# Side-chain changes at a nanobody interface with a HicA family toxin

The nanobody covered a surface of strands, adjoining loops and a helical patch on a type II toxin-antitoxin system HicA family toxin from Campylobacter concisus. All structures were models, and each change's effect on binding was computed rather than measured.

Target sequence: MPYEDRVDKLVKKIRKSIKNVRFDDLKKILEAIGYDCIKRNTGSHHTFRKEGHLPLVIPKANPVNPAYVRIVLEVYDNHTSL

Starting nanobody: QVQLVESGGGLVQAGGSLRLSCGASGTTDTINAMGWYRQASGKQRELVASIDIGLGPFYADSVKGRFTISRDNAKNTVYLQMNSLKPEDTAVYYCKAILFAGGRRYQYWGQGTQVTVSS

A model of the two together, with the target as the first chain:
Amino acid sequence: MPYEDRVDKLVKKIRKSIKNVRFDDLKKILEAIGYDCIKRNTGSHHTFRKEGHLPLVIPKANPVNPAYVRIVLEVYDNHTSL
Amino acid sequence: QVQLVESGGGLVQAGGSLRLSCGASGTTDTINAMGWYRQASGKQRELVASIDIGLGPFYADSVKGRFTISRDNAKNTVYLQMNSLKPEDTAVYYCKAILFAGGRRYQYWGQGTQVTVSS
């Protein structure tokens, strides 16, 4: 099964409940669509970078604030052309 | 309504320098990231440099060592210092910003500023 298909199942799960999402789940989603997570030696904020795109800065928390979950879902939805 | 206003473009000789500015107005929300794109005639728009609220800057390989992006958080302004300019840097330069507000991602573009580097 392609790696992207496995992430699609994770995305479907998260859409059903955005209140208890772990940071690592969001990281997996962003990495699957071409972002690299770059850590700093200070703070909780993690920068996600993708060639040709402005970065996205998301604070690490478990669970993640639902506002950031919605943003990552929107980024995922916009990464493919249908 | 959020607006991005670029300035500082113009005509310059090869080897010269220019400094672009991009100011964001119409918002009190934190800007998540800002950056510069450029589009040469007949080519696709490409990312040149970006800066975010958490990390230092990113540069395209073609401008590393010559361009420096910086940010004045107090003014919601980003700058692009362009040194050692080459004719290949000729393009319209566009500012872009990403804003997170209310669980949504908003993307804004400036109108563009022309940079022309003559040999």

Residues were numbered sequentially along each chain, without an antibody numbering scheme. Each design was made from and compared with the template, the best design up to that point.

## 1. Arg105Leu

Arg105Leu, in CDR3, was predicted to improve binding and became the template. The arginine had formed a salt bridge with target Glu74 and rested against Val75, whereas leucine lay against Ile71 and hydrogen-bonded to Glu74 through its backbone. Binder Arg104 took over the salt bridge, and binder Ile98 gained contact with target Leu56. The helical patch thus appeared to accept a nonpolar group while keeping a partner for its charge.

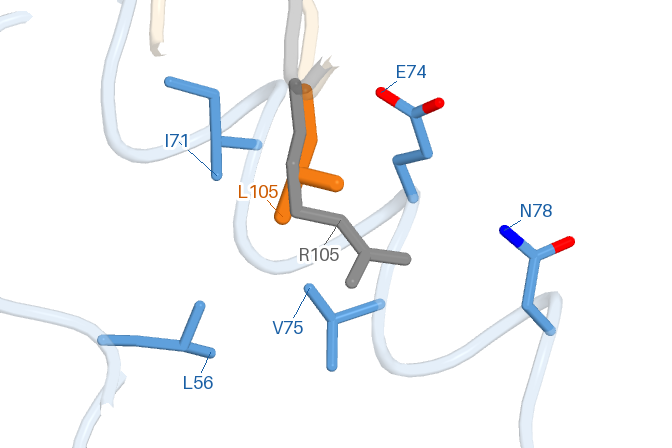
Arg105Leu, with the old side chain in gray, the new one in orange, and target Leu56, Ile71, Glu74, Val75 and Asn78 in blue. In every panel, a dashed line is a polar contact in that particular model; the discussion ignores those that don't recur across predictions.

## 2. Arg104Tyr

Predicted binding was impaired by Arg104Tyr in CDR3, and arginine was retained. Tyrosine leaned against target Arg70 but gave up the salt bridge to Glu74, a charge pairing that the ring contact probably could not replace.

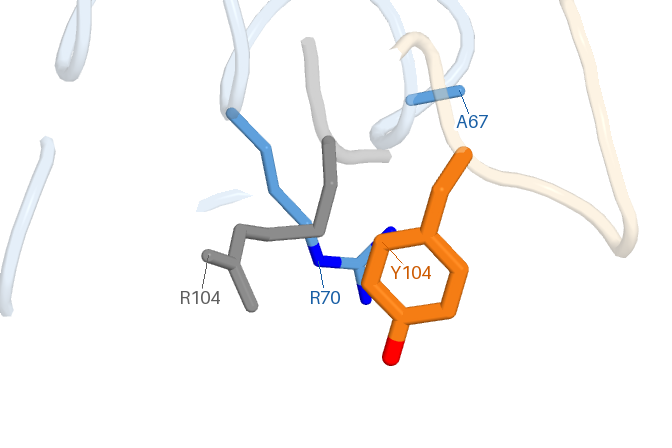
Arg104Tyr near target Ala67 and Arg70, with the old binder laid onto the new pose.

## 3. Ala97Gly

The CDR3 change Ala97Gly was predicted to impair binding and was dropped. Both residues only grazed target Leu54, so the contacts did not explain the result. Glycine may have loosened the base of the loop.

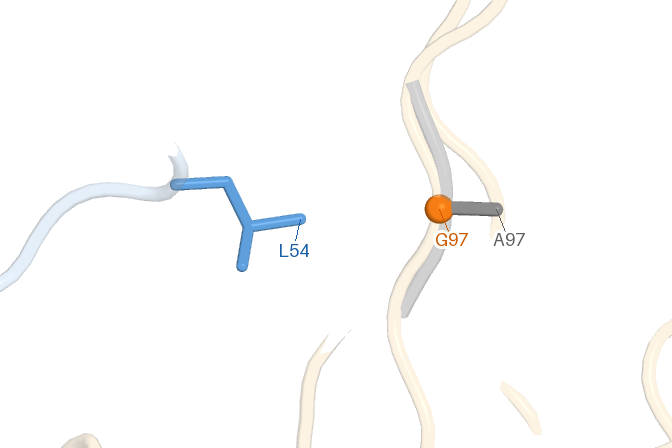
Ala97Gly beside target Leu54.

## 4. Phe58Arg

With Phe58Arg in CDR2, predicted binding was essentially preserved, and the template stood. Phenylalanine had made only marginal contact with target Arg49. Arginine placed a like charge near that residue at no evident cost, perhaps because a flexible side chain can turn toward solvent.

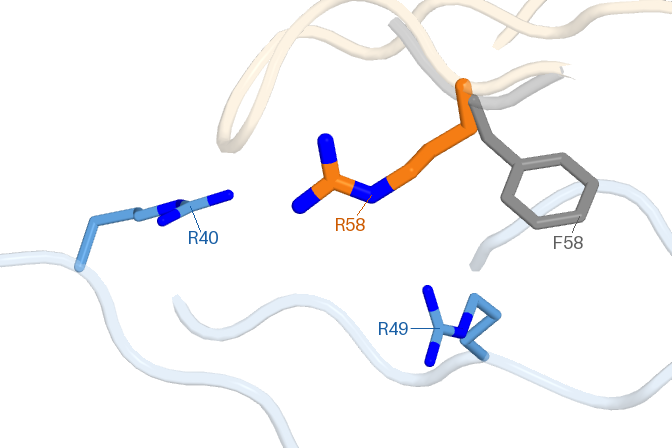
Phe58Arg with target Arg40 and Arg49.

## 5. Asn32Phe/Leu105Lys

Asn32Phe/Leu105Lys, in CDR1 and CDR3, was predicted to impair binding severely and was discarded. The variant could not be placed reliably on the target. In the template, Asn32 had hydrogen-bonded to the backbone of target Val57, which a phenylalanine side chain cannot do, and Leu105 had met target Ile71, an unpromising neighbor for a charge. Either change could have been responsible.

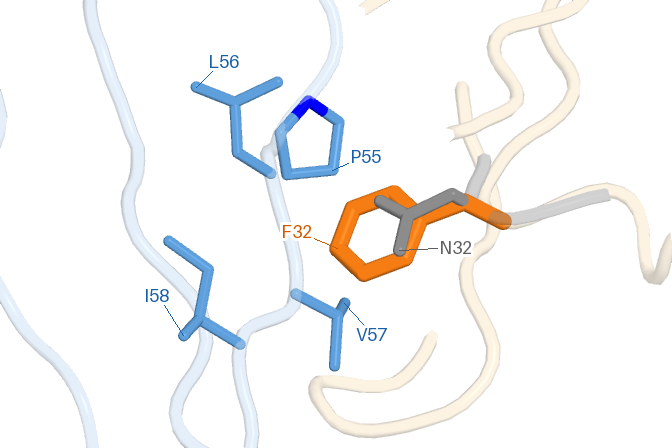
Asn32Phe near target Pro55, Leu56, Val57 and Ile58, with the variant laid onto the earlier design's pose.

## 6. Leu55Arg

Leu55Arg, in CDR2, left predicted binding about the same and was not adopted. Leucine had rested against target Ile38, Arg40 and Thr47, while arginine found no lasting partner. Those leucine contacts therefore seemed to contribute little.

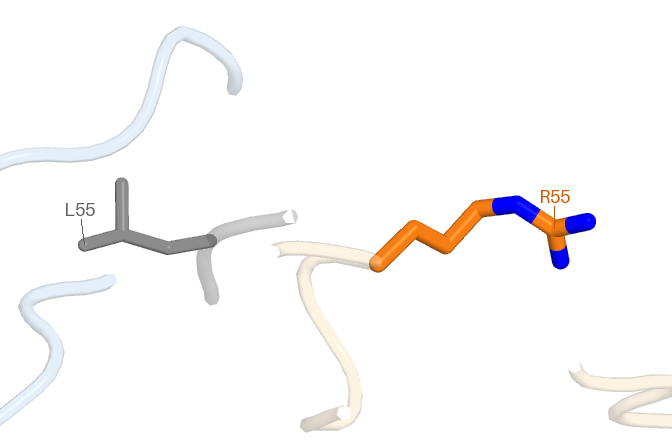
Leu55Arg, with the old binder laid onto the new pose and no target residue close enough to be drawn.

## 7. Asp52Leu/Gly54Asp

A large impairment of binding was predicted for the CDR2 pair Asp52Leu/Gly54Asp, which was set aside. No dependable binding mode emerged. Asp52 had hydrogen-bonded to target Thr47, formed a salt bridge with Arg49 and touched Pro55 and Val57; binder Gly54 had made a backbone hydrogen bond to target Arg40. Leucine cannot supply aspartate's polar interactions, a plausible cause, although the two changes were not separated.

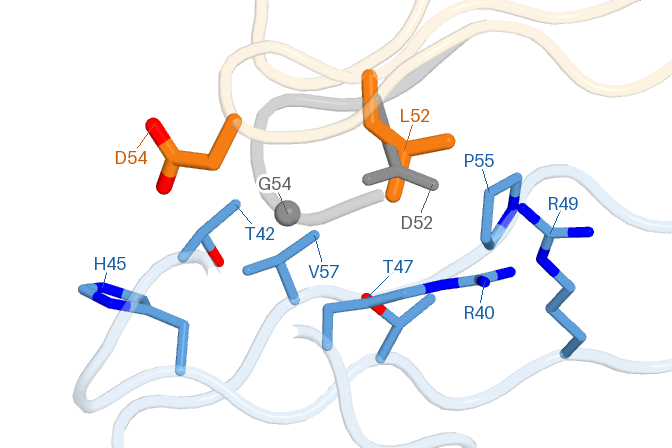
Asp52Leu/Gly54Asp among target Arg40, Thr42, His45, Thr47, Arg49, Pro55 and Val57.

## 8. Ala33Ser

Ala33Ser, in CDR1, was predicted to improve binding and was carried forward. Serine kept alanine's contact with target Pro55 and added a hydrogen bond to that residue's backbone. The hydroxyl probably helped by satisfying a backbone carbonyl with little extra bulk.

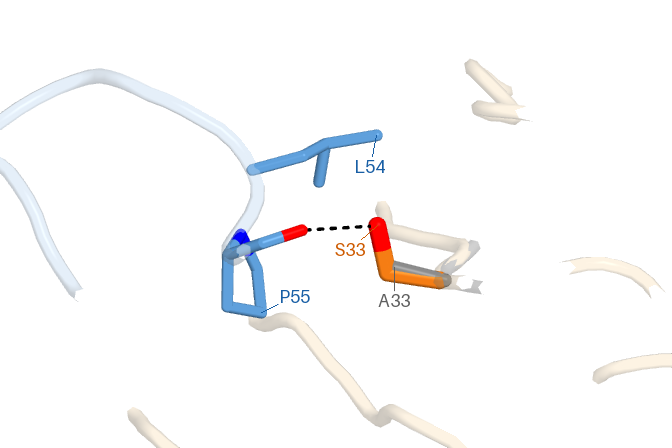
Ala33Ser beside target Leu54 and Pro55.

## 9. Gly35Asp

Gly35Asp, at the end of CDR1, sharply impaired predicted binding, so glycine stayed. Glycine had only brushed target Leu54, and the variant's placement was uncertain. A carboxylate may have been crowded and poorly solvated beside that nonpolar side chain.

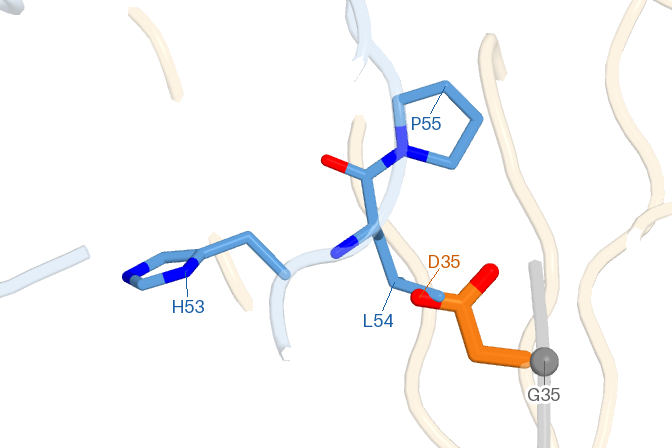
Gly35Asp near target His53, Leu54 and Pro55, with the variant laid onto the earlier design's pose.

## 10. Gly56Leu/Leu105Ile

Binding was predicted to improve with Gly56Leu/Leu105Ile, in CDR2 and CDR3, and both changes entered the template. Binder Leu56 reached target Thr47, where glycine had made no steady contact. Ile105 kept the backbone hydrogen bond to target Glu74 and lay against Glu74 and Val75 in place of Ile71.

Elsewhere, binder Phe100 gained target Ile58, binder Asp52 lost contact with Pro55, and binder Leu55 withdrew from Ile38 and Thr47. The rearranged packing may have been a better fit overall, but neither change could be credited alone.

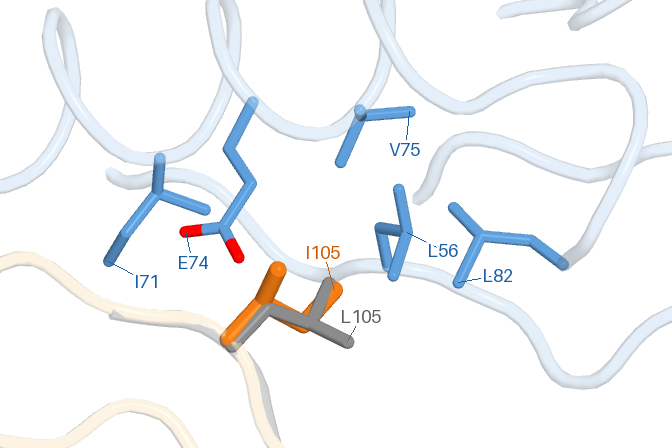
Leu105Ile with target Leu56, Ile71, Glu74, Val75 and Leu82.

## 11. Gly54Gln

The CDR2 change Gly54Gln made little difference to predicted binding and was not kept. In this template, glycine no longer had a persistent target contact. Glutamine reached target His45, suggesting that there was room for a side chain but little to gain from this one.

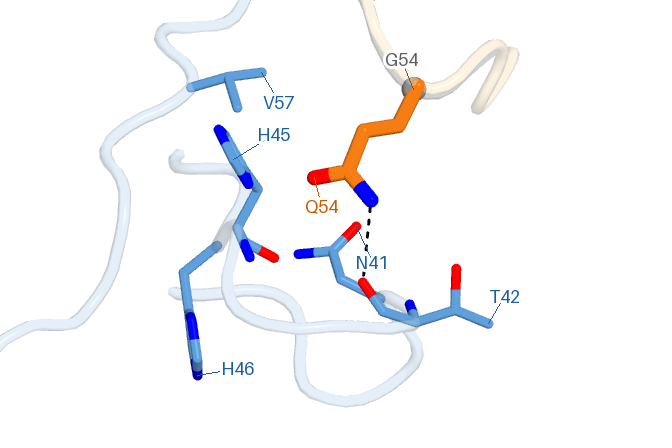
Gly54Gln with target Asn41, Thr42, His45, His46 and Val57.

## 12. Asn32Ser

Asn32Ser, in CDR1, was predicted to impair binding greatly, and asparagine remained. Asparagine had lain against target Val57 and hydrogen-bonded to its backbone; the shorter serine scarcely reached it. Binder Phe100 also lost target Ile58, and binder Ile105 lost Val75. The amide therefore seemed to help seat the wider interface, which was consistent with the Asn32Phe/Leu105Lys result.

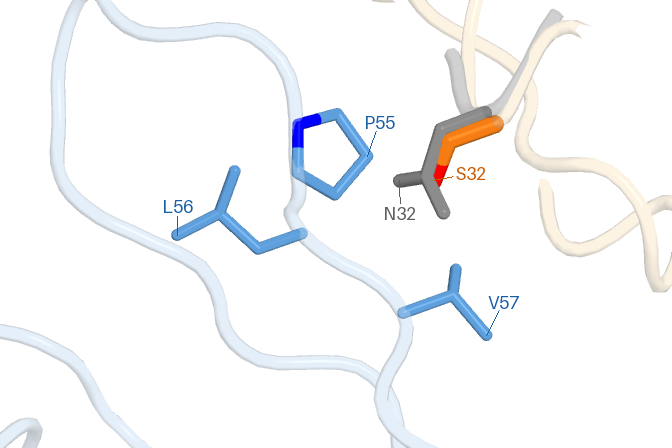
Asn32Ser beside target Pro55, Leu56 and Val57.

## 13. Arg104Lys/Ile105Arg

For Arg104Lys/Ile105Arg in CDR3, the prediction was a severe impairment of binding, and the template was unchanged. The model gave no trustworthy arrangement of the complex. Arg104 had been salt-bridged to target Glu74, with Ile105 against Glu74 and Val75. Lysine kept the charge but altered its geometry, while arginine displaced a nonpolar group. The starting design had accommodated Arg105, so that change alone could not safely be blamed.

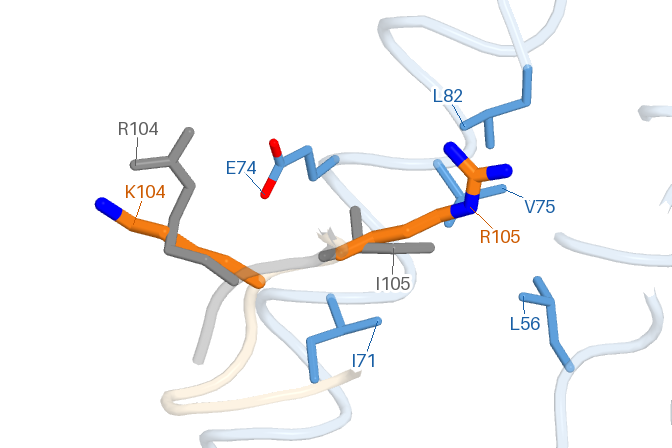
Arg104Lys/Ile105Arg near target Leu56, Ile71, Glu74, Val75 and Leu82, with the variant laid onto the earlier design's pose.

## 14. Ser33Tyr

Ser33Tyr, in CDR1, greatly impaired predicted binding and was discarded. Serine had sat against target Pro55 and hydrogen-bonded to its backbone, whereas the tyrosine variant could not be positioned with confidence. Since alanine and serine both fitted, the ring was probably too large.

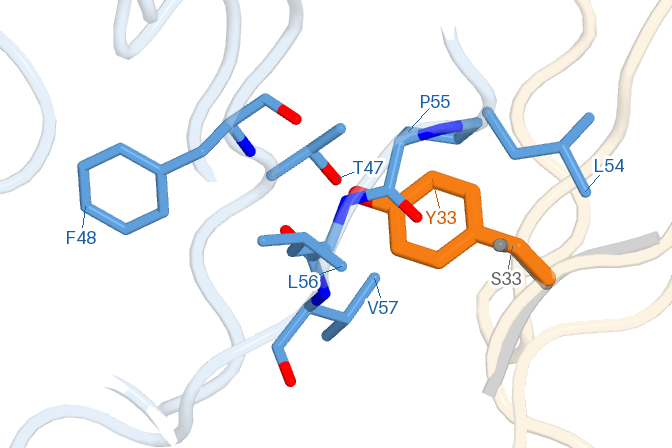
Ser33Tyr near target Thr47, Phe48 and Leu54 to Val57, with the variant laid onto the earlier design's pose.

## 15. Ala97Ile

Ala97Ile, in CDR3, was predicted to be roughly neutral for binding, and alanine was kept. Like alanine, isoleucine only skimmed target Leu54, although binder Ile105 gained contact with Ile71. Together with Ala97Gly, this suggested that having a side chain mattered more here than its size.

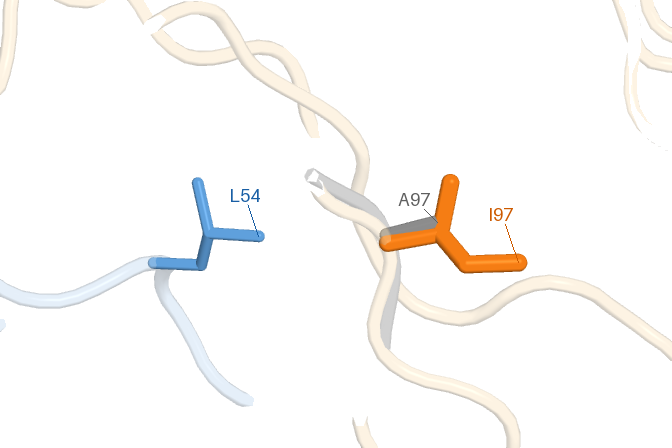
Ala97Ile beside target Leu54.

## 16. Asp52Leu/Phe100Trp

Asp52Leu/Phe100Trp, in CDR2 and CDR3, was predicted to impair binding severely and was not adopted. The variant's position on the target was unresolved. Asp52 had hydrogen-bonded to target Thr47 and touched Val57, while Phe100 had nestled among target Leu56, Ile58, Tyr68 and Ile71, where tryptophan may have been too bulky. Both designs containing Asp52Leu fared badly, which cast suspicion on that change without isolating it.

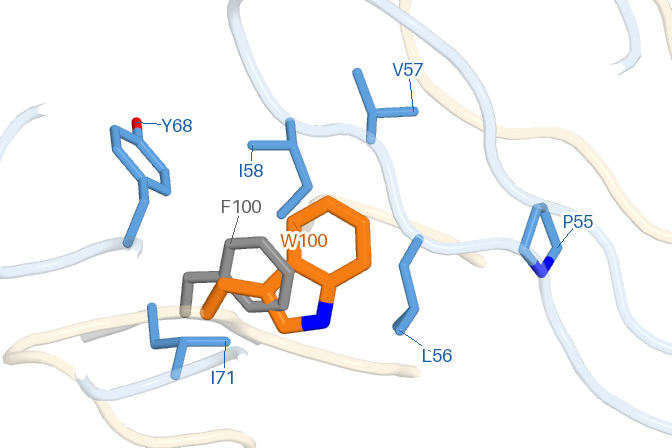
Phe100Trp near target Pro55 to Ile58, Tyr68 and Ile71, with the variant laid onto the earlier design's pose.

## Final design and target preferences

The best overall was design 10, carrying Ala33Ser/Gly56Leu/Arg105Ile relative to the start. It was predicted to bind far better than the starting nanobody, with a confidently modelled interface.

Final nanobody: QVQLVESGGGLVQAGGSLRLSCGASGTTDTINSMGWYRQASGKQRELVASIDIGLLPFYADSVKGRFTISRDNAKNTVYLQMNSLKPEDTAVYYCKAILFAGGRIYQYWGQGTQVTVSS

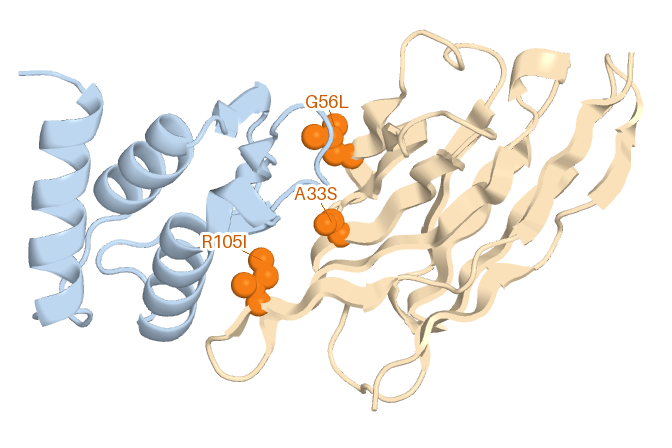
The whole final complex, with the target in pale blue, the binder in pale orange and side chains that differ from the start as orange spheres.

The predictions favored compact polar groups along the target's exposed backbone: binder Asn32 at Val57 and Ser33 at Pro55. Binder Asp52 at target Thr47 probably belonged with them. At the helical patch, they favored Arg104 paired with target Glu74 and a branched nonpolar residue at binder position 105.

Binder Phe100 filled the hydrophobic site around target Leu56, Ile58, Tyr68 and Ile71, and binder Leu56 covered target Thr47. Binder Tyr37, Lys96 and Ile98 contacted target Leu54 but were never varied.

The predictions disfavored shortening binder Asn32, a bulky ring at 33, an acid at 35, glycine at 97 and an uncharged ring at 104. Binder positions 54, 55 and 58 each tolerated a single change, without predicted gain.